The target is ribosome-binding factor A from the Parcubacteria group.

Target sequence: MPHTDRRTKVAMLLKELAATFIQQEANANPLITVTNVNISPDLSQATIFFTTIPDGREGDALIFLKRNATNLRNYLKKKMRIKAIPHLEFMVDAGERHRQHMDELVHEIEEKKKE

Starting nanobody sequence: QVQLQESGGGLVQPGGSLRLSCAASGFTSPNDIDSWVRQAPGEGREWVSTIYRFDGATYYADSVEGRFTIARDNVKNTLYLLMDSLKSDDTAVYYCARLSYSSSGGKRIYWGQGTQVTVSS

Structure prediction before any mutation:
């Protein structure tokens, strides 16, 4: 990783720490998976992308994440050793959600052929 | 229990338009995922389009993107497929499908009976 810039390094660490925070603080109902983190070029904004298990619980997950955003920010301050934590936003990972749905739909179509 | 009923199929000229409807009855969930799937004579089923109730996201097969529009009326519990610029290759039976997840993580797909679309001059 000889040319990994600061934005990429911050995003990778934020992803790891957010996932750890969620595992420690959530009740796994639904299970929330952090799939990616995007950080703005000026490092002022971060978007945390997630999916749920089971699928279809994204609304519940978003409520949990928004309710715990201040606690997550404080956790990041302690762990990241940087003075300014980006403003955090949470979004469903629509691409991964659709990939999961298409896998299910294809499976159902193939099972109907055999019947 | 969910029941799905398609309507709106018929015979149309190339370049024409149709609107398919899929009336749903029974259980609904904010996380329902609705799809259109079609089957041409002698062929397997082909995915056409999907809409997510949670956030309204839509996806289309390459063969129909730009020509078809999926939409959902949550008040009427009705799924639509607006088909423009129809081609003979669009001739098929069109099915609606709903994928639902239970609170326990189980999943179920429901299918309608299909409606015939024939594009012919």
């Amino acid at each position: 990783m000889p040319h990994t810039d600061r934005r990429t390094k911050v995003a990778m660490l934020l992803k790891e720490l957010a996932a750890t925070f969620i595992q420690q603080e959530a009740n796994a109902n639904p299970l929330i998976t952090v799939t990616n983190v995007n950080i703005s070029p000026d490092l002022s904004q971060a978007t945390i992308f997630f999916t749920t298990i089971p699928d279809g619980r994204e609304g519940d997950a978003l409520i949990f994440l928004k309710r715990n955003a201040t606690n997550l920010r404080n956790y990041l301050k302690k762990k990241m050793r940087i003075k300014a934590i980006p403003h955090l936003e949470f979004m469903v990972d629509a691409g991964e959600r659709h990939r999961q749905h298409m896998d299910e739909l294809v499976h159902e179509i193939e099972e109907k052929k055999k019947e | 229990q969910v029941q799905l009923q398609e309507s709106g199929g018929g015979l149309v000229q190339p370049g024409g338009s149709l609107r398919l409807s899929c009336a749903a009855s029974g259980f609904t969930s904010p996380n329902d995922i609705d799809s259109w799937v079609r089957q041409a004579p002698g062929e397997g089923r082909e995915w056409v389009s999907t809409i997510y109730r949670f956030d309204g996201a839509t996806y289309y097969a390459d063969s129909v993107e730009g020509r078809f529009t999926i939409a959902r009326d949550n008040v009427k519990n009705t799924l639509y497929l607006l088909m423009d610029s129809l081609k003979s290759d669009d001739t098929a039976v069109y099915y609606c499908a709903r994928l639902s997840y239970s609170s326990s993580g189980g999943k179920r797909i429901y299918w309608g009976q299909g409606t015939q679309v024939t594009v012919s001059s």

Every structure and every effect on binding described here is a computed prediction, plausible perhaps, but never measured.

What happens when Y52T puts a small threonine in the binder's CDR2?

Result: The mutation is predicted to weaken binding. Tyr52 lies against target Arg97 and His101 and hydrogen bonds to target His98, all on one helix. With threonine, the binder cannot be placed reliably. The hydroxyl survives, but probably on too short a side chain to reach. The starting design remains the running best.

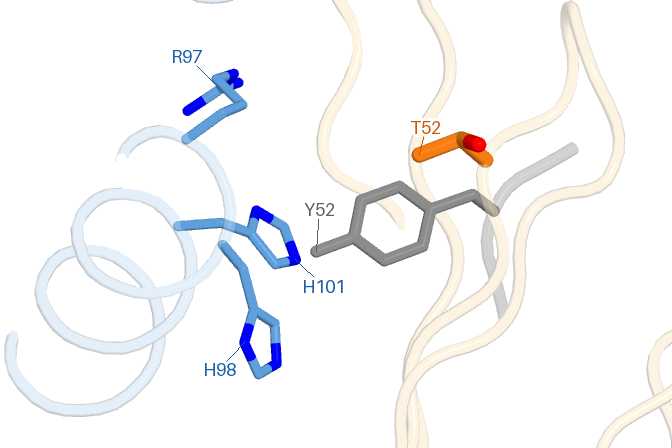
Y52T beside target Arg97, His98 and His101, with the old side chain gray, the new one orange and target residues blue. In every panel, a dashed line is a polar contact in that particular model; only those that persist from model to model count as bonds in the text.

How does L99R, which adds a positive charge to CDR3, fare?

Result: This candidate is a better predicted binder and becomes the running best. Leu99 touches only target His101. Arginine keeps that contact and adds salt bridges to target Asp55 and Glu104, so charge pairing is the likely benefit. Elsewhere, binder Ile109 picks up target Leu105, while binder Tyr101 leaves target Asp55.

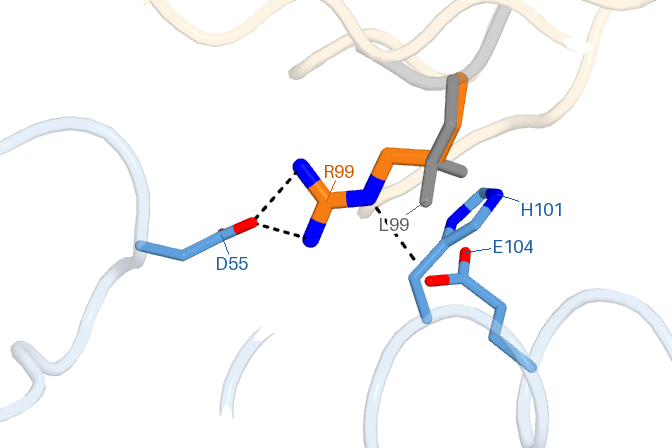
L99R with target Asp55, His101 and Glu104.

What about two small polar side chains, I33S in CDR1 and R99N in CDR3?

Result: The pair scores below the running best. Binder Ser33 trades packing against target His101 for a hydrogen bond, while Asn99 only grazes target His101 and Glu104. The lost salt bridges may outweigh some new packing on the target's histidines, though neither mutation is tested alone.

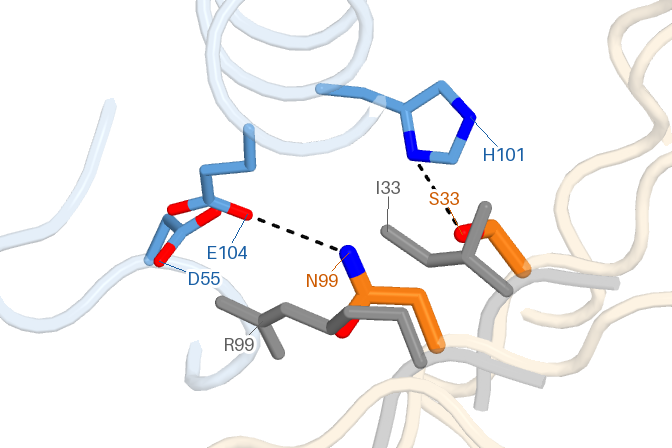
I33S and R99N near target Asp55, His101 and Glu104.

Suppose CDR2 takes both Y52E and F54W. What follows?

Result: The combination is predicted to diminish binding greatly. In the running best, Tyr52 engages target Arg97 and His98, and Phe54 rests on target Glu58 and Gly59. The candidate has no dependable docked arrangement, so its contacts cannot tell us how the blame divides.

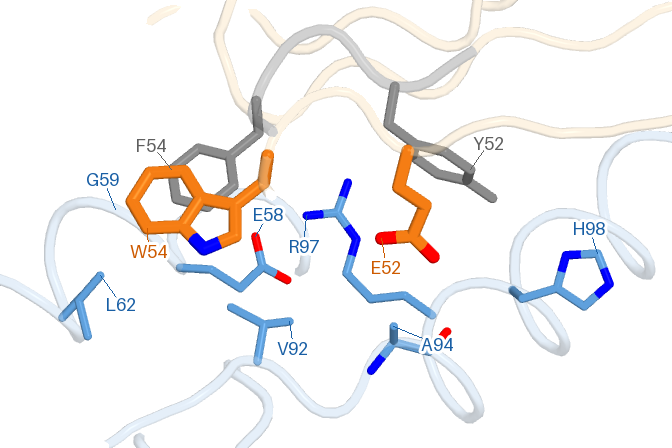
Y52E and F54W among target Glu58, Gly59, Arg97 and His98.

What does Y59N, an amide in place of a CDR2 ring, do?

Result: It is predicted to be tolerated, scoring about level with the running best, and is not carried forward. Tyr59 leans on target His98; asparagine does too, and adds a hydrogen bond. Nearby packing is reshuffled, with gains and losses that may cancel. This ring appears dispensable.

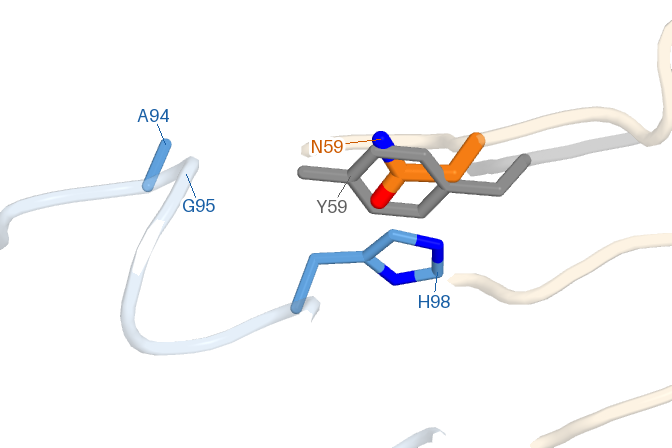
Y59N beside target Ala94, Gly95 and His98.

How does the design respond to N31D, turning a CDR1 amide into an acid?

Result: N31D is predicted to strengthen binding, and it joins L99R in the running best. Asn31 touches target Gly56 and hydrogen bonds to the backbone of target Asp55. Aspartate keeps the first contact, loses the second and sits near the like charge of target Glu58. These contacts do not explain the gain.

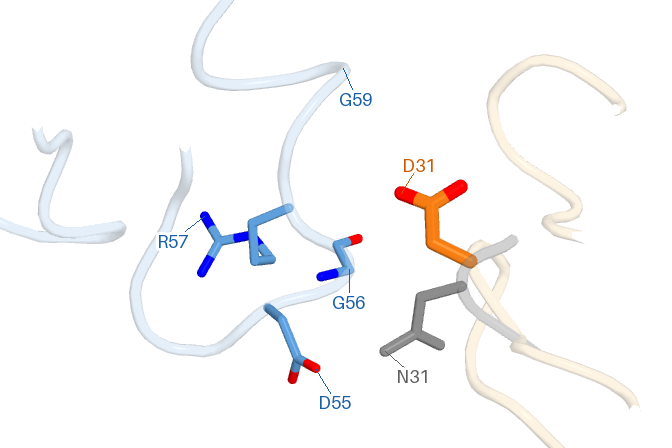
N31D with target Asp55, Gly56, Arg57 and Gly59.

What if Y52R in CDR2 is paired with I109V in CDR3?

Result: This is a far poorer predicted binder. Tyr52 meets target Arg97 and His98, and binder Ile109 spans target Glu104, Leu105 and Glu108. After the mutations, the binder's placement is uncertain. Arginine could repel target Arg97 and valine could cover less of the helix, but their effects cannot be separated.

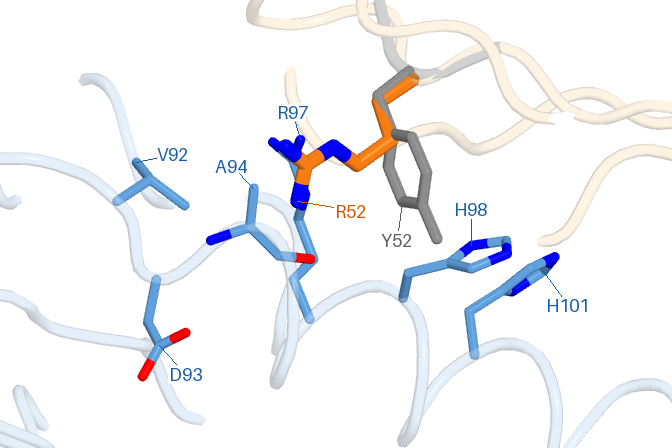
Y52R laid onto the earlier design's pose, near target Ala94, Arg97, His98 and His101.

Where does Y52I, a purely hydrophobic replacement, land?

Result: It scores far below the running best. No trustworthy complex emerges to show what becomes of tyrosine's contacts with target Arg97 and His98. Isoleucine has neither a flat ring nor a hydrogen-bonding group, which suggests that hydrophobicity alone is insufficient here.

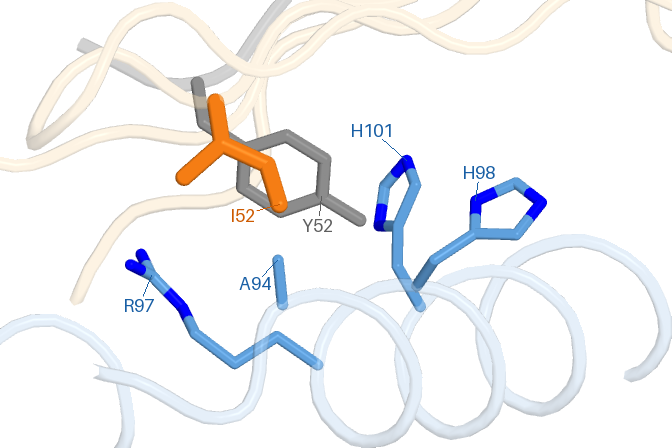
Y52I beside target Ala94, Arg97, His98 and His101.

And Y52H, which offers a smaller, polar ring?

Result: Histidine is predicted to weaken binding sharply. It touches and hydrogen bonds to target Arg97, but gives up both the packing and the hydrogen bond that tyrosine makes with target His98. Binder Phe54 also loses target Glu58. The shorter side chain seems unable to serve both helix residues at once.

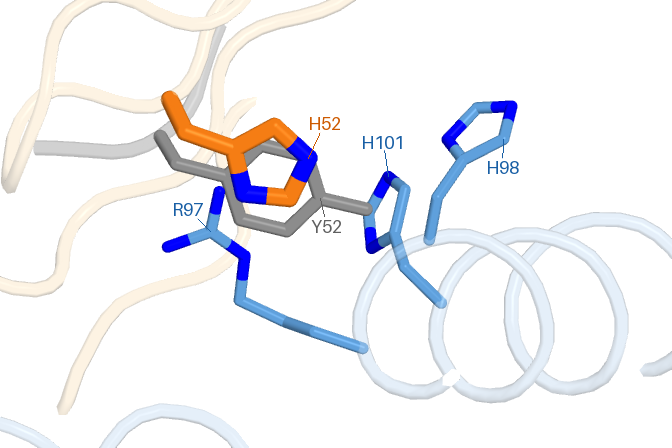
Y52H with target Arg97, His98 and His101.

What comes of two conservative mutations, Y52F in CDR2 and K107R in CDR3?

Result: Together they are predicted to diminish binding. Phenylalanine still lies against target Arg97 and His98 but cannot hydrogen bond to the histidine. Arg107 retains lysine's salt bridges to target Asp55 and Glu104, though not its packing against Glu104. This candidate alone cannot say which change matters.

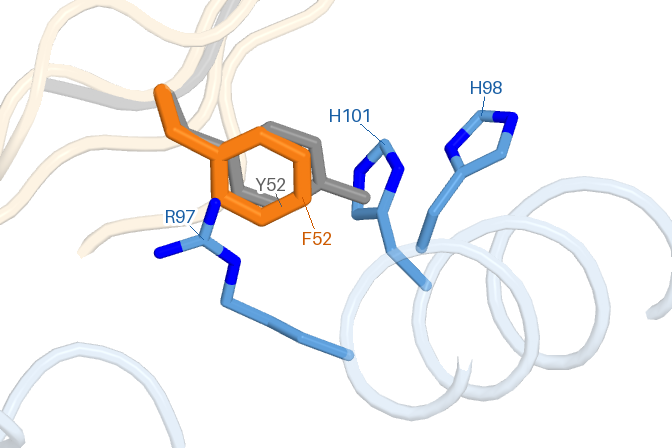
Y52F, one mutation of the pair, near target Arg97, His98 and His101.

What, then, does Y52F do by itself?

Result: It is predicted to be severely damaging. The ring's contacts with target Arg97 and His98 persist, but the hydrogen bond to His98 is gone. A new bond from binder Tyr59 to the backbone of target Ala94 does not compensate, so Tyr52's hydroxyl looks important. Since the preceding pair loses less, K107R probably offsets some of the damage there.

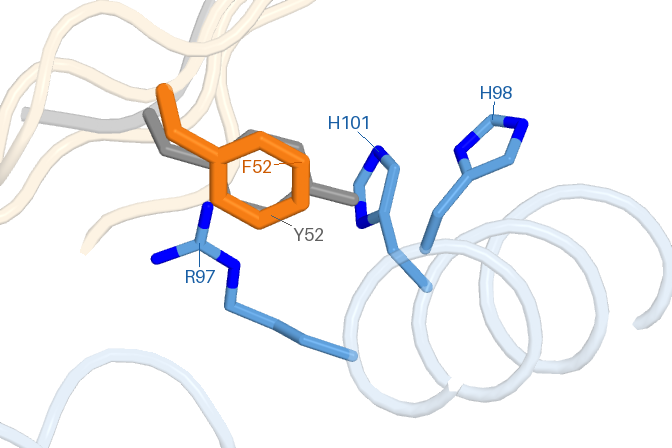
Y52F alone with target Arg97, His98 and His101.

How does R99T, a short neutral side chain in CDR3, compare?

Result: The candidate is a poorer predicted binder than the running best. There, Arg99 forms a salt bridge with target Asp55 and lies along target His101 and Glu104, whereas threonine scarcely reaches His101. New contacts from binder Asp31 and Tyr52 do not make up the difference. Leucine, asparagine and threonine all point to a preference for length and positive charge here.

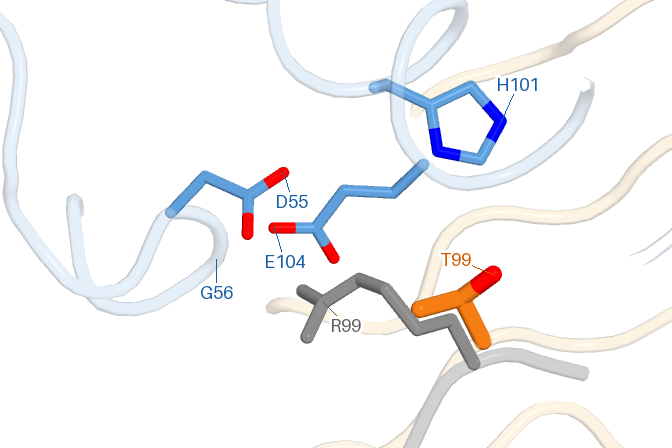
R99T near target Asp55, Gly56, His101 and Glu104.

What is the effect of Y52K, with its long, flexible chain?

Result: Predicted binding is greatly weakened. Tyrosine's hold on target Arg97 and His98 gives way to a complex too uncertain to interpret. Lysine has reach but no ring, and would presumably bring positive charge close to Arg97.

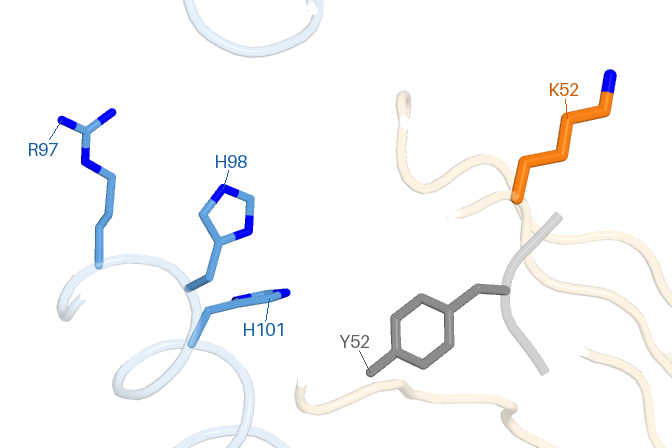
Y52K beside target Arg97, His98 and His101.

What if CDR1 and CDR2 trade an acid and a tyrosine, through D31Y and Y52E?

Result: This candidate scores far below the running best. Asp31 had touched target Gly56, and Tyr52 target Arg97 and His98, but the new side chains cannot be located with confidence. Losing Tyr52 is a likely cause, given the single mutations there, although D31Y may contribute.

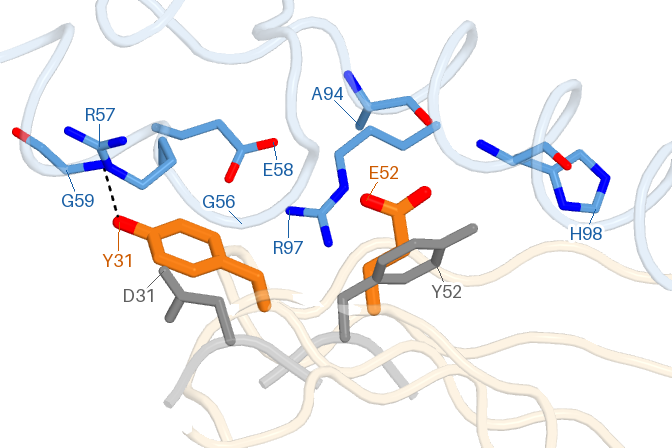
D31Y and Y52E among target Gly56, Glu58, Arg97 and His98.

How do A57S in CDR2 and K107R in CDR3 behave together?

Result: They are predicted to boost binding, and both enter the running best. Ala57 hardly meets target Arg97, while serine's hydroxyl hydrogen bonds to it. Lys107 divides its salt bridges between target Asp55 and Glu104; arginine concentrates on that Asp55, combining a salt bridge, packing and a backbone hydrogen bond. Either mutation, or both, could supply the gain.

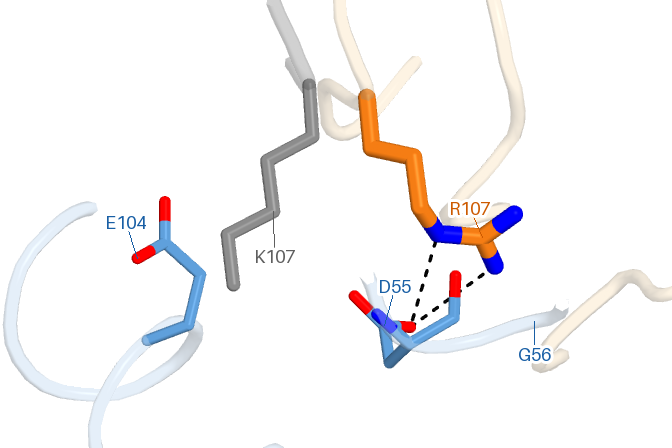
K107R with target Asp55, Gly56 and Glu104.

What happens when CDR1 takes D31Y and I33P?

Result: The pair is predicted to be highly damaging and is not kept. Tyr31 still touches target Gly56 and Pro33 still touches target His101, as their predecessors do. Among shifts elsewhere, binder Arg107 loses its packing and backbone hydrogen bond with target Asp55. Proline's rigidity or tyrosine's bulk may disturb the loops, but the contacts explain so large a drop only in part.

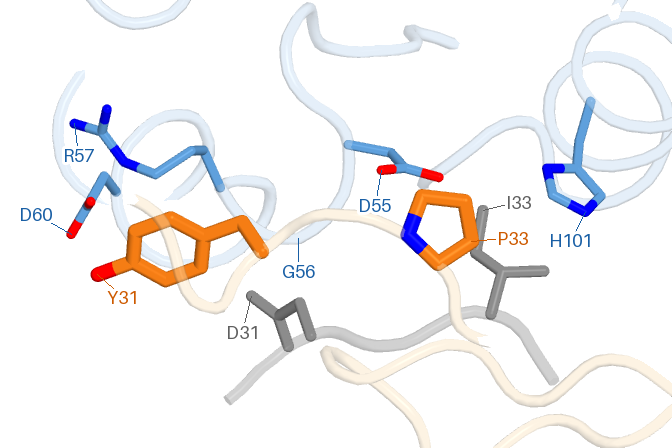
D31Y and I33P near target Asp55, Gly56, Arg57 and His101.

The best design overall carries N31D, A57S, L99R and K107R. It is a far better predicted binder than the starting nanobody, and its interface is modelled with confidence.

Final sequence: QVQLQESGGGLVQPGGSLRLSCAASGFTSPDDIDSWVRQAPGEGREWVSTIYRFDGSTYYADSVEGRFTIARDNVKNTLYLLMDSLKSDDTAVYYCARRSYSSSGGRRIYWGQGTQVTVSS

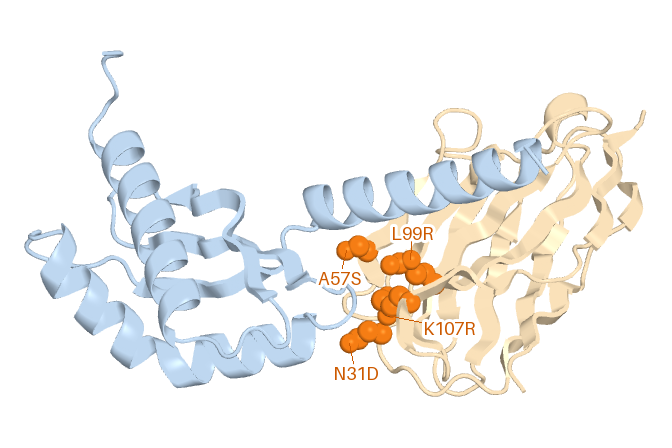
The whole final complex, with the target pale blue, the binder pale orange and the side chains that differ from the start as orange spheres.

So what does this target want from a binder? Above all, the predictions favor tyrosine at binder position 52, with its ring against target Arg97 and His98 and its hydroxyl bonded to His98. Around it, binder Asp55 and Ser57 give target Arg97 an acidic partner and a hydrogen bond, while position 59 accepts tyrosine or asparagine.

They also favor long, positive side chains facing the target's acidic patch: arginine at 99 for target Asp55 and Glu104, and probably arginine at 107 for the same Asp55. Aspartate is preferred to asparagine at 31, for unclear reasons. Binder Val37, Trp47, Ile109 and Trp111 cover the helix around target Leu105 with hydrophobic side chains, though none is tested alone.

The predictions argue against replacing Tyr52, even with phenylalanine, against short neutral residues at 99, and against combining tyrosine at 31 with proline at 33.